Scientist: Our target is a DUF6475 domain-containing protein from Sphaerotilaceae. The site is a mostly helical surface near its N-terminus, faced by a two-helix minibinder.

The target sequence is: MQPDEYPKFLEVLTGVHDFYGKDMSDFAASLWIEAMKAFELQQVTKALTGHLMDADRGQFMPKPADIVRQLQGTQTDRALVAWGKVSAAIGQVGAYSDVVFDDPLIHLCVVDAGGWPKVCRTTYEEQSYLQHRFCEAYRAYARRGECGEYPGRLTGAGSGRDDFAKRGMLPPPPVLVGDKDLARLVLSGGTVARLAATVAVLTLPDLRPASNDPQQPGRAA

The starting binder is: SNLKGMSPEERKAELAKRKEIRKLIKLYTLIAEIFKGENGSEKDKETYRYALNKIQELKDYLA

Co-folded model of the target and the binder:
Amino acid sequence: MQPDEYPKFLEVLTGVHDFYGKDMSDFAASLWIEAMKAFELQQVTKALTGHLMDADRGQFMPKPADIVRQLQGTQTDRALVAWGKVSAAIGQVGAYSDVVFDDPLIHLCVVDAGGWPKVCRTTYEEQSYLQHRFCEAYRAYARRGECGEYPGRLTGAGSGRDDFAKRGMLPPPPVLVGDKDLARLVLSGGTVARLAATVAVLTLPDLRPASNDPQQPGRAA
Amino acid sequence: SNLKGMSPEERKAELAKRKEIRKLIKLYTLIAEIFKGENGSEKDKETYRYALNKIQELKDYLA
Repeated sequence: MQPDEYPKFLEVLTGVHDFYGKDMSDFAASLWIEAMKAFELQQVTKALTGHLMDADRGQFMPKPADIVRQLQGTQTDRALVAWGKVSAAIGQVGAYSDVVFDDPLIHLCVVDAGGWPKVCRTTYEEQSYLQHRFCEAYRAYARRGECGEYPGRLTGAGSGRDDFAKRGMLPPPPVLVGDKDLARLVLSGGTVARLAATVAVLTLPDLRPASNDPQQPGRAA
Repeated sequence: SNLKGMSPEERKAELAKRKEIRKLIKLYTLIAEIFKGENGSEKDKETYRYALNKIQELKDYLA
């Protein structure tokens, strides 16, 4: 949570106090800011309101520690959901194709792990270790509140071939994983080393190869 | 609102629940107002949509 977001946070927090018929002192407000400043305003707001809707816990005004505990659990769940997408894509997409996930933090975590082809080569025995490192990295990125620069697509083993660029050809389109609309936003918002070459091509009259079909390469059948 | 066929205790619990839901609608309406803004960040816009969705869910319960 950035300091310029504190006024909105305090308005939310005042509304929560009013819900319970409680006043908030300046000291209590400062304790809440100190406890919540490490988390995203959006996530803090959802955690506070989620507490009120909980049939068991929602009877009582939440303490900062109650919301910290909930936010730490929520970030763990997000990291596990993100890992689930990666784990499924290892089996469903494989190492050859470029991939784009619906979450840019996944891209950062996969780069930290050594890239998409290396992640796809993870053995069964290595999976628990990779999952642990991935989830730790994911939580660390999520705590920063802003993603920063990230690769727009994760290159597969097929895109590691320099033949496409030398032949004036575009690489195959990436496989989108998760929510397709969000994955397209992730692609467009990322660093564009390959897209910079693609953008230069797109300023020309003929934007694509003759084939319009993104289907697999032709087979003799 | 279907209070028919409830025991006196079940009806009392449902009315109390509906009172809490109206209070929650009021809170989510405040949250929507806080995050309502054409110049808001994408996070602010997502929080606004979240609040509107919760209001609709709670209103659907009361219908």

Colleague: All structures and outcomes here are computed, with nothing measured at the bench. Each step edits the best design so far, the template.

Scientist: What happens with E20R and L27F?

Colleague: The pair is predicted to improve binding and becomes the template. Glu20 only grazes the target's Phe19, whereas Arg20 rests against it and hydrogen-bonds to the target backbone at Leu52 and Gly58. Also on the first helix, Phe27 keeps leucine's contacts with target Gly15 and Leu52 and adds Val16 and Thr49. Glycine has no side chain, which probably leaves room for the ring. Either edit could account for the gain.

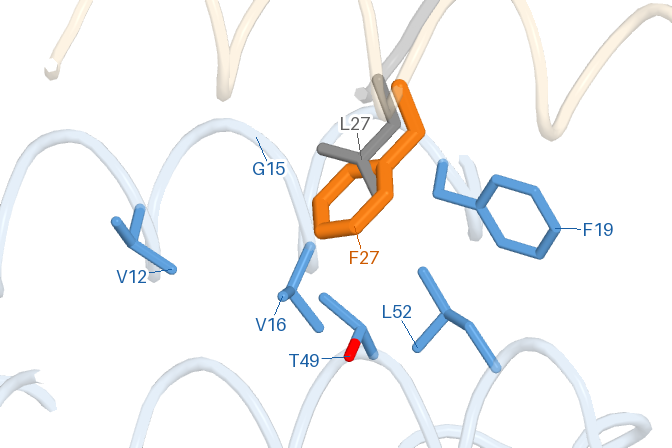
L27F near target Gly15, Val16, Thr49 and Leu52, with the old side chain gray, the new one orange and target residues blue. The close-ups each come from a single predicted structure, whose polar contacts are dashed; the text goes by what most predictions agree on, which may be fewer bonds.

Scientist: And F27Y, Y50E and L58Y?

Colleague: Predicted binding is about unchanged, so the template stays. Tyr27 adds a hydrogen bond to target Thr49, but binder Leu24 and Tyr28 lose some packing. On the second helix, Glu50 gives up tyrosine's faint contact with that threonine, and position 58 still just brushes target Met53.

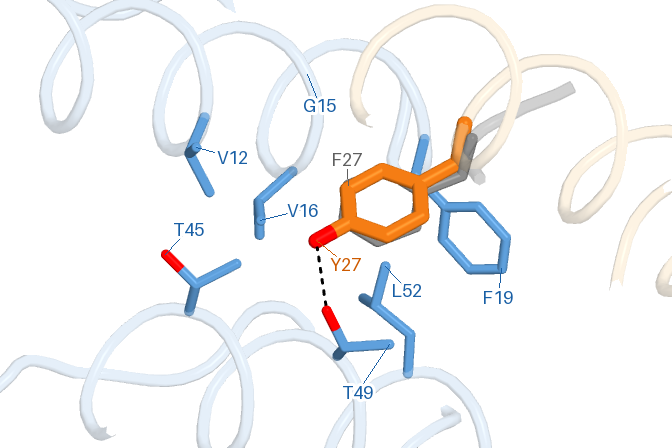
F27Y beside target Gly15, Val16, Thr49 and Leu52.

Scientist: How about R20Q, L24P and L30K?

Colleague: That step underperforms in silico and is dropped. Gln20 loses arginine's hydrogen bonds, and Pro24 loses leucine's contact with target Leu52, although Lys30 settles against target Gly15. Proline may also strain the first helix, since it cannot donate a backbone hydrogen bond.

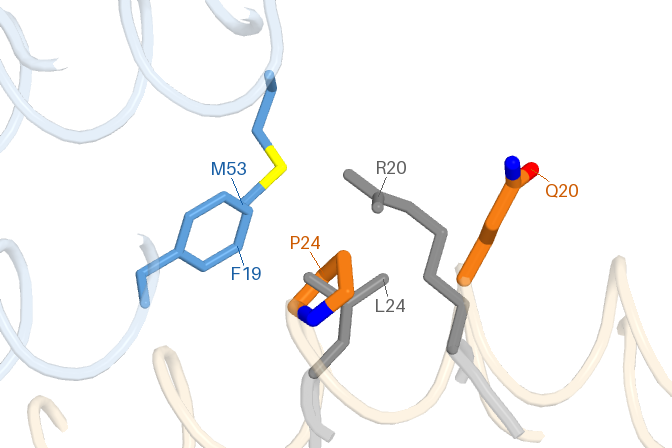
R20Q and L24P near target Phe19 and Met53, with the old binder laid onto the new pose.

Scientist: What do S1N, L30K and A63S do?

Colleague: The calculation sees essentially no difference, and the template stands. Neither end of the binder holds the target before or after. Leu30 skims target Glu11 and Gly15, while Lys30 skims only Glu11, forming no salt bridge despite the opposite charges.

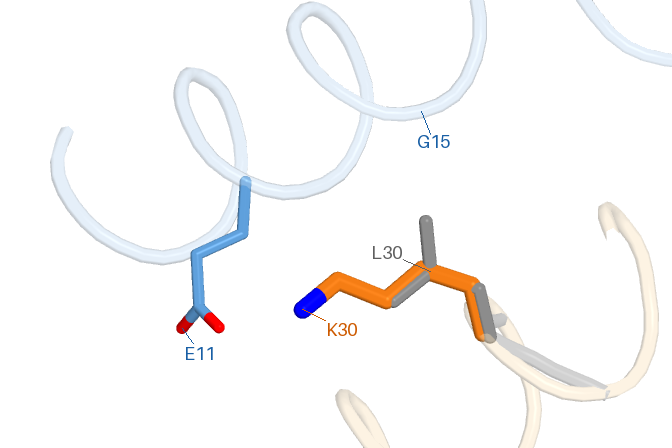
L30K beside target Glu11 and Gly15.

Scientist: What about F35W with E46L?

Colleague: They are predicted to destabilize the complex severely, so neither is kept. Phe35, on the first helix, nestles among target Lys8, Val12, Leu41 and Thr45. With Trp35 the binder sits differently, and the ring meets target Lys46 instead, suggesting it is too bulky for the original spot. On the second helix, Leu46 also cannot make glutamate's hydrogen bond to target Gln42.

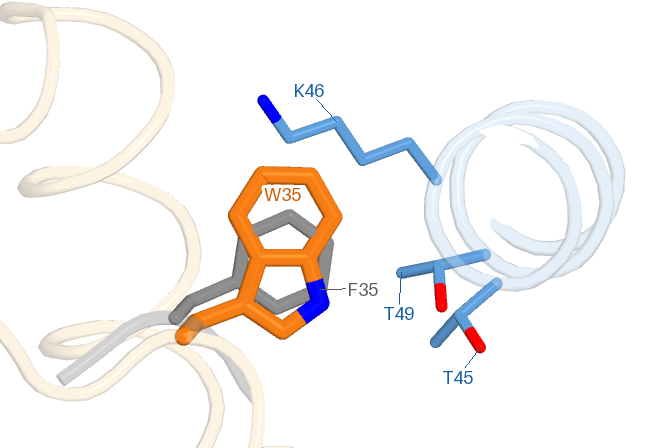
F35W near target Thr45, Lys46 and Thr49, with the old binder laid onto the new pose.

Scientist: How do R20A, F27P and N39G fare?

Colleague: They are disfavored by the calculation and discarded. The binder shifts, Ala20 makes none of arginine's contacts, and Pro27 trades the ring's packing for a glancing approach to target Pro7 and Leu10. Loop position 39 has no lasting contact either way. Lost side-chain contacts and a helical proline are both plausible causes.

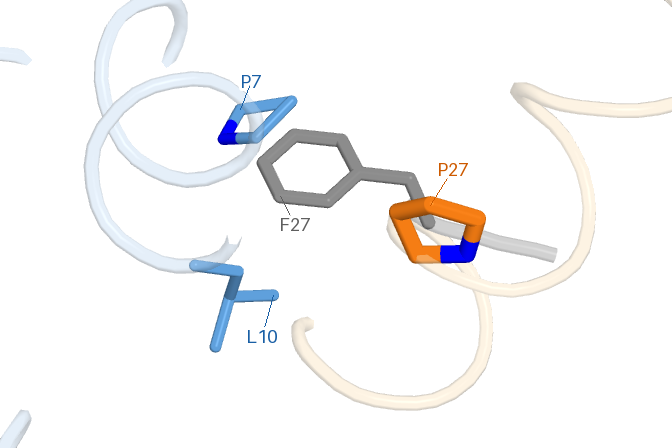
F27P near target Pro7 and Leu10, with the old binder laid onto the new pose.

Scientist: And F27W, Y28N and L30K?

Colleague: This step is predicted to boost binding and becomes the template. Trp27 covers the same target residues as phenylalanine, reaches Leu48, and hydrogen-bonds to Thr49, as its ring NH allows. The smaller Asn28 largely gives up tyrosine's packing with target Thr49 and Met53, while Lys30 lies against target Gly15. Elsewhere, binder Arg20 leaves target Phe19 and gains a hydrogen bond to the Asp54 backbone, and binder Tyr50 meets target Lys46. No single edit can take the credit.

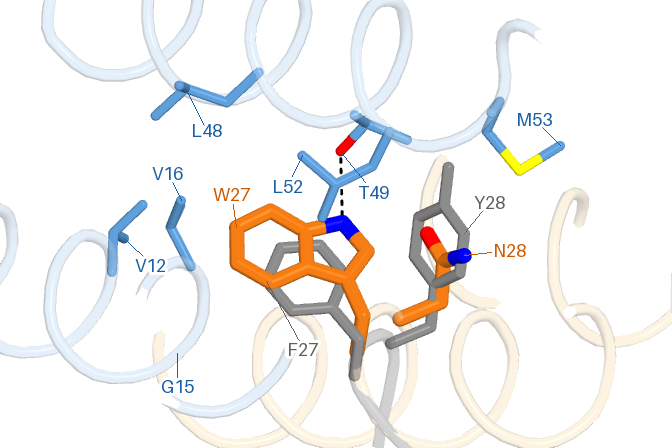
F27W and Y28N near target Gly15, Val16, Leu48, Thr49, Leu52 and Met53.

Scientist: What comes of S41G, K43I and Y50Q?

Colleague: They are predicted to impair binding, and the template is retained. Ile43, on the second helix, keeps lysine's contact with target Gln42 but loses its salt bridge to Glu40. Gly41, in the loop, loses a faint contact with that glutamine, and binder Asp44 stops hydrogen-bonding to it. Gln50 hardly reaches target Lys46, where tyrosine rests. These losses may add up.

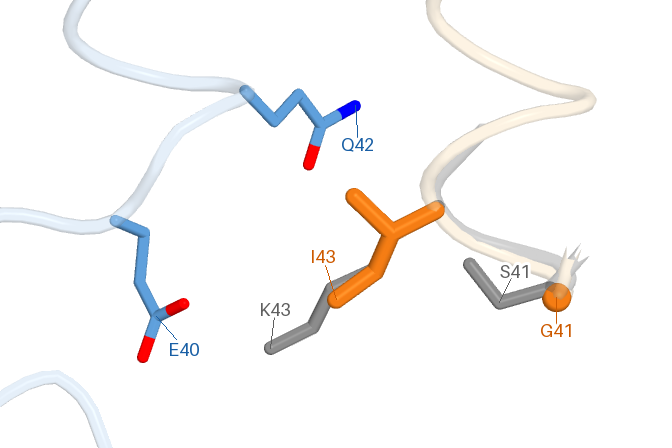
K43I and S41G near target Glu40 and Gln42.

Scientist: What about F35L and L58Y?

Colleague: The pair underperforms by a wide margin in silico and is dropped. Leu35 holds none of phenylalanine's contacts with target Val12, Leu41 and Thr45, so being hydrophobic seems insufficient there. Tyr58 loosens leucine's contact with target Met53, and the binder's salt bridges to target Glu40 and Lys8 disappear.

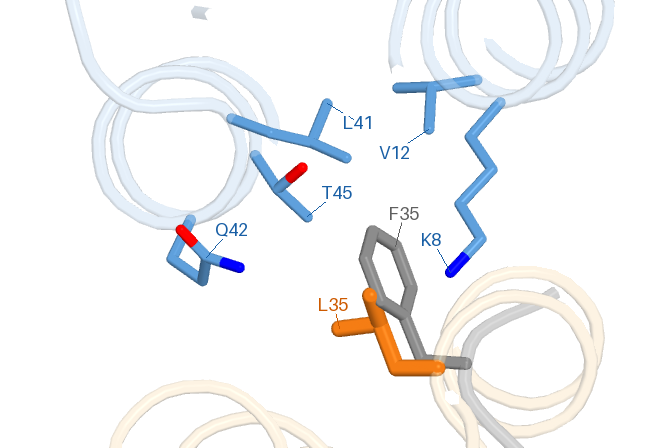
F35L near target Lys8, Val12, Leu41 and Thr45.

Scientist: And F35N with L58F?

Colleague: These are strongly disfavored by the calculation, leaving the template in place. Small, polar Asn35 leaves the ring's hydrophobic patch and merely brushes target Lys8. Phe58 preserves the contact with target Met53, so position 35 is the likelier cause.

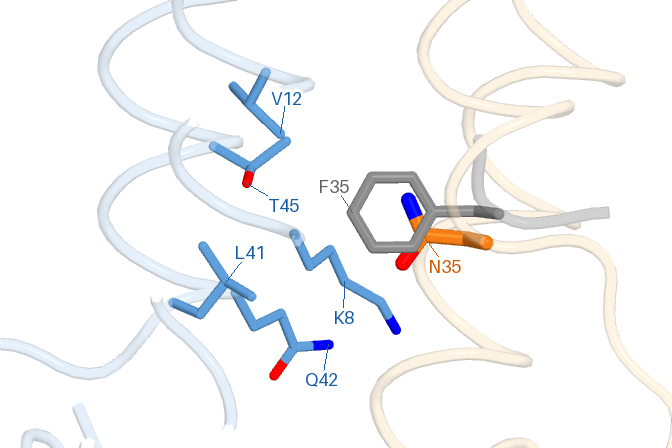
F35N near target Lys8, Val12, Leu41 and Thr45.

Scientist: How do Y50F and K54Y do?

Colleague: They come out about level in silico and are not adopted. On the second helix, Tyr54 lies against target Thr49 and Met53, where lysine only grazes the methionine. Phe50 loses tyrosine's contact with target Lys46. Gain and loss may cancel, or both may matter little.

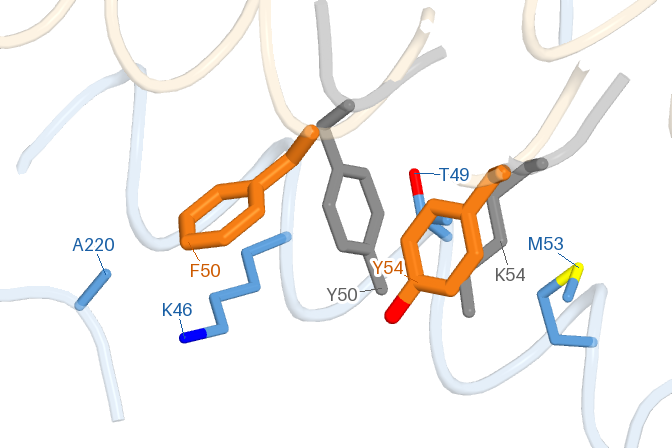
K54Y and Y50F near target Lys46, Thr49 and Met53.

Scientist: What happens with W27F, I34D, D44I and T47S?

Colleague: That step is predicted to diminish binding sharply and is discarded. Ile34, on the first helix, fits against target Lys8, Glu11 and Val12. Asp34 makes a backbone hydrogen bond with that lysine, but loses the valine and puts negative charge beside the glutamate, probably at a cost. Ile44 still touches target Lys8 but forfeits aspartate's salt bridge. Phe27 loses target Leu48 and the hydrogen bond to Thr49, while position 47 stays marginal.

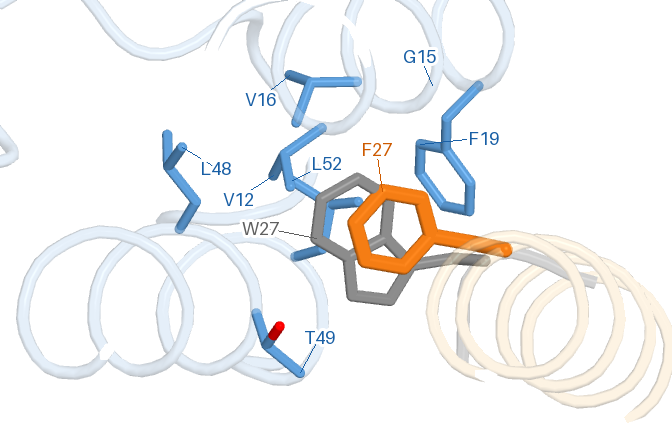
W27F beside target Gly15, Val16, Leu48, Thr49 and Leu52.

Scientist: And N2S, W27F, K43D and N53Q?

Colleague: This combination outperforms the template in silico and replaces it. The contacts don't readily explain why. Phe27 again gives up tryptophan's extra contacts, Asp43 swaps a salt bridge with target Glu40 for a nearby like charge, and positions 2 and 53 stay off the interface. Binder Phe35 and Thr47 do gain packing with target Lys8 and Thr45, respectively. The result suggests that W27F alone does not explain the previous step's decline.

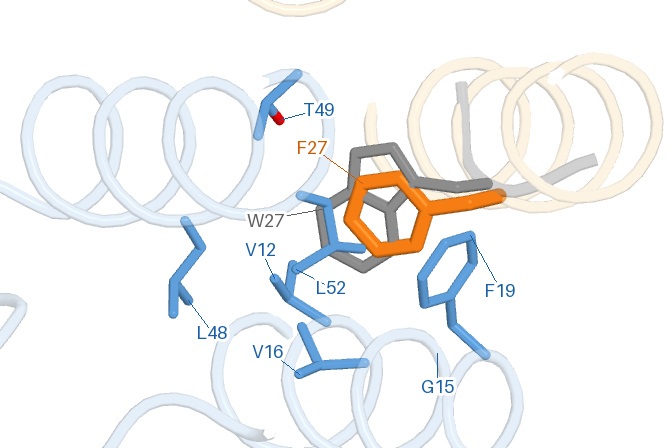
W27F among target Gly15, Val16, Leu48, Thr49 and Leu52.

Scientist: What about F27L, F35Y, K54F and L58F?

Colleague: They are predicted to impair binding greatly, so the template stays. The binder cannot be placed reliably, leaving its new contacts unknown. Removing the ring over target Gly15 or bringing a hydroxyl toward target Val12 and Leu41 could be responsible, but the edits near target Met53 cannot be excluded.

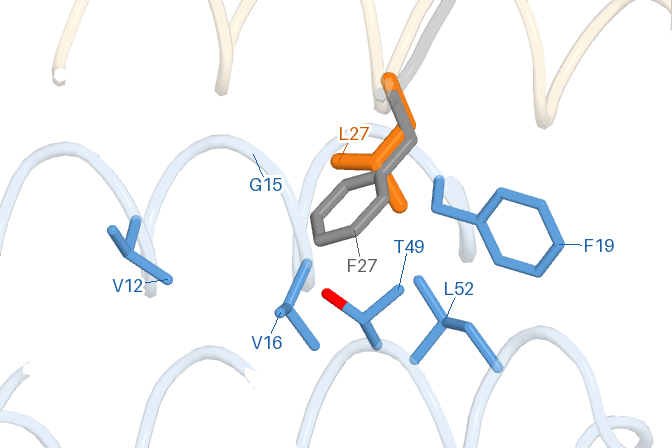
F27L near target Gly15, Val16, Thr49 and Leu52, with the variant laid onto the earlier design's pose.

Scientist: How do L24V, F35L and K54Y fare?

Colleague: The calculation heavily disfavors them, and none is kept. Again no trustworthy arrangement emerges. In the template, Leu24 contacts target Phe19, Leu52 and Met53, which the shorter valine might not reach. F35L also appears in an earlier large decline, making it a suspect.

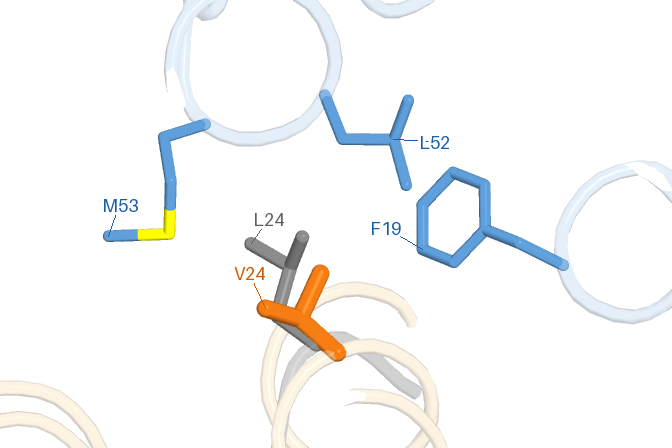
L24V near target Phe19, Leu52 and Met53, with the variant laid onto the earlier design's pose.

Scientist: Which design is best overall?

Colleague: The template carrying N2S, E20R, L27F, Y28N, L30K, K43D and N53Q. It far outperforms the start in silico, and its interface is predicted with confidence.

Its sequence is: SSLKGMSPEERKAELAKRKRIRKLIKFNTKIAEIFKGENGSEDDKETYRYALQKIQELKDYLA

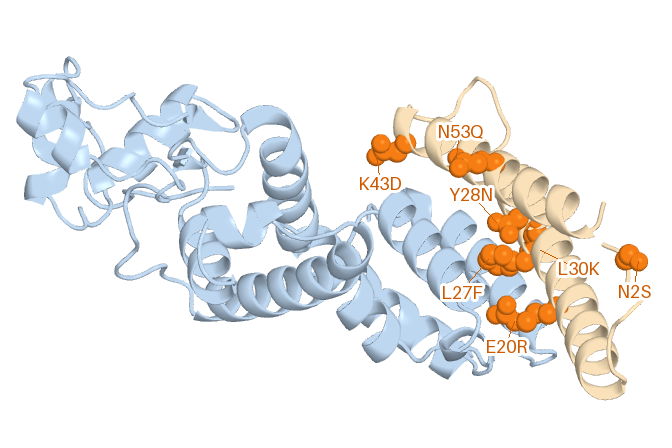
The final complex, with the target pale blue, the binder pale orange and side chains that differ from the start as orange spheres.

Scientist: So what does this target want from a binder?

Colleague: The predictions favor a hydrophobic stripe along the binder's first helix: Leu24, an aromatic ring at 27 over target Gly15, Ile31, Ile34, and Phe35 against target Val12 and Leu41. Position 27 accommodates phenylalanine, tyrosine or tryptophan, whereas every step replacing Phe35 fares far worse, though always alongside other edits.

Around that stripe, the favored designs use long, basic Arg20 and Lys23 to hydrogen-bond to the target backbone, and acidic Asp44 to pair with target Lys8. A salt bridge from position 43 appears dispensable. The predictions argue against proline in the first helix, shorter side chains at 20, negative charge at 34 and, most consistently, giving up Phe35.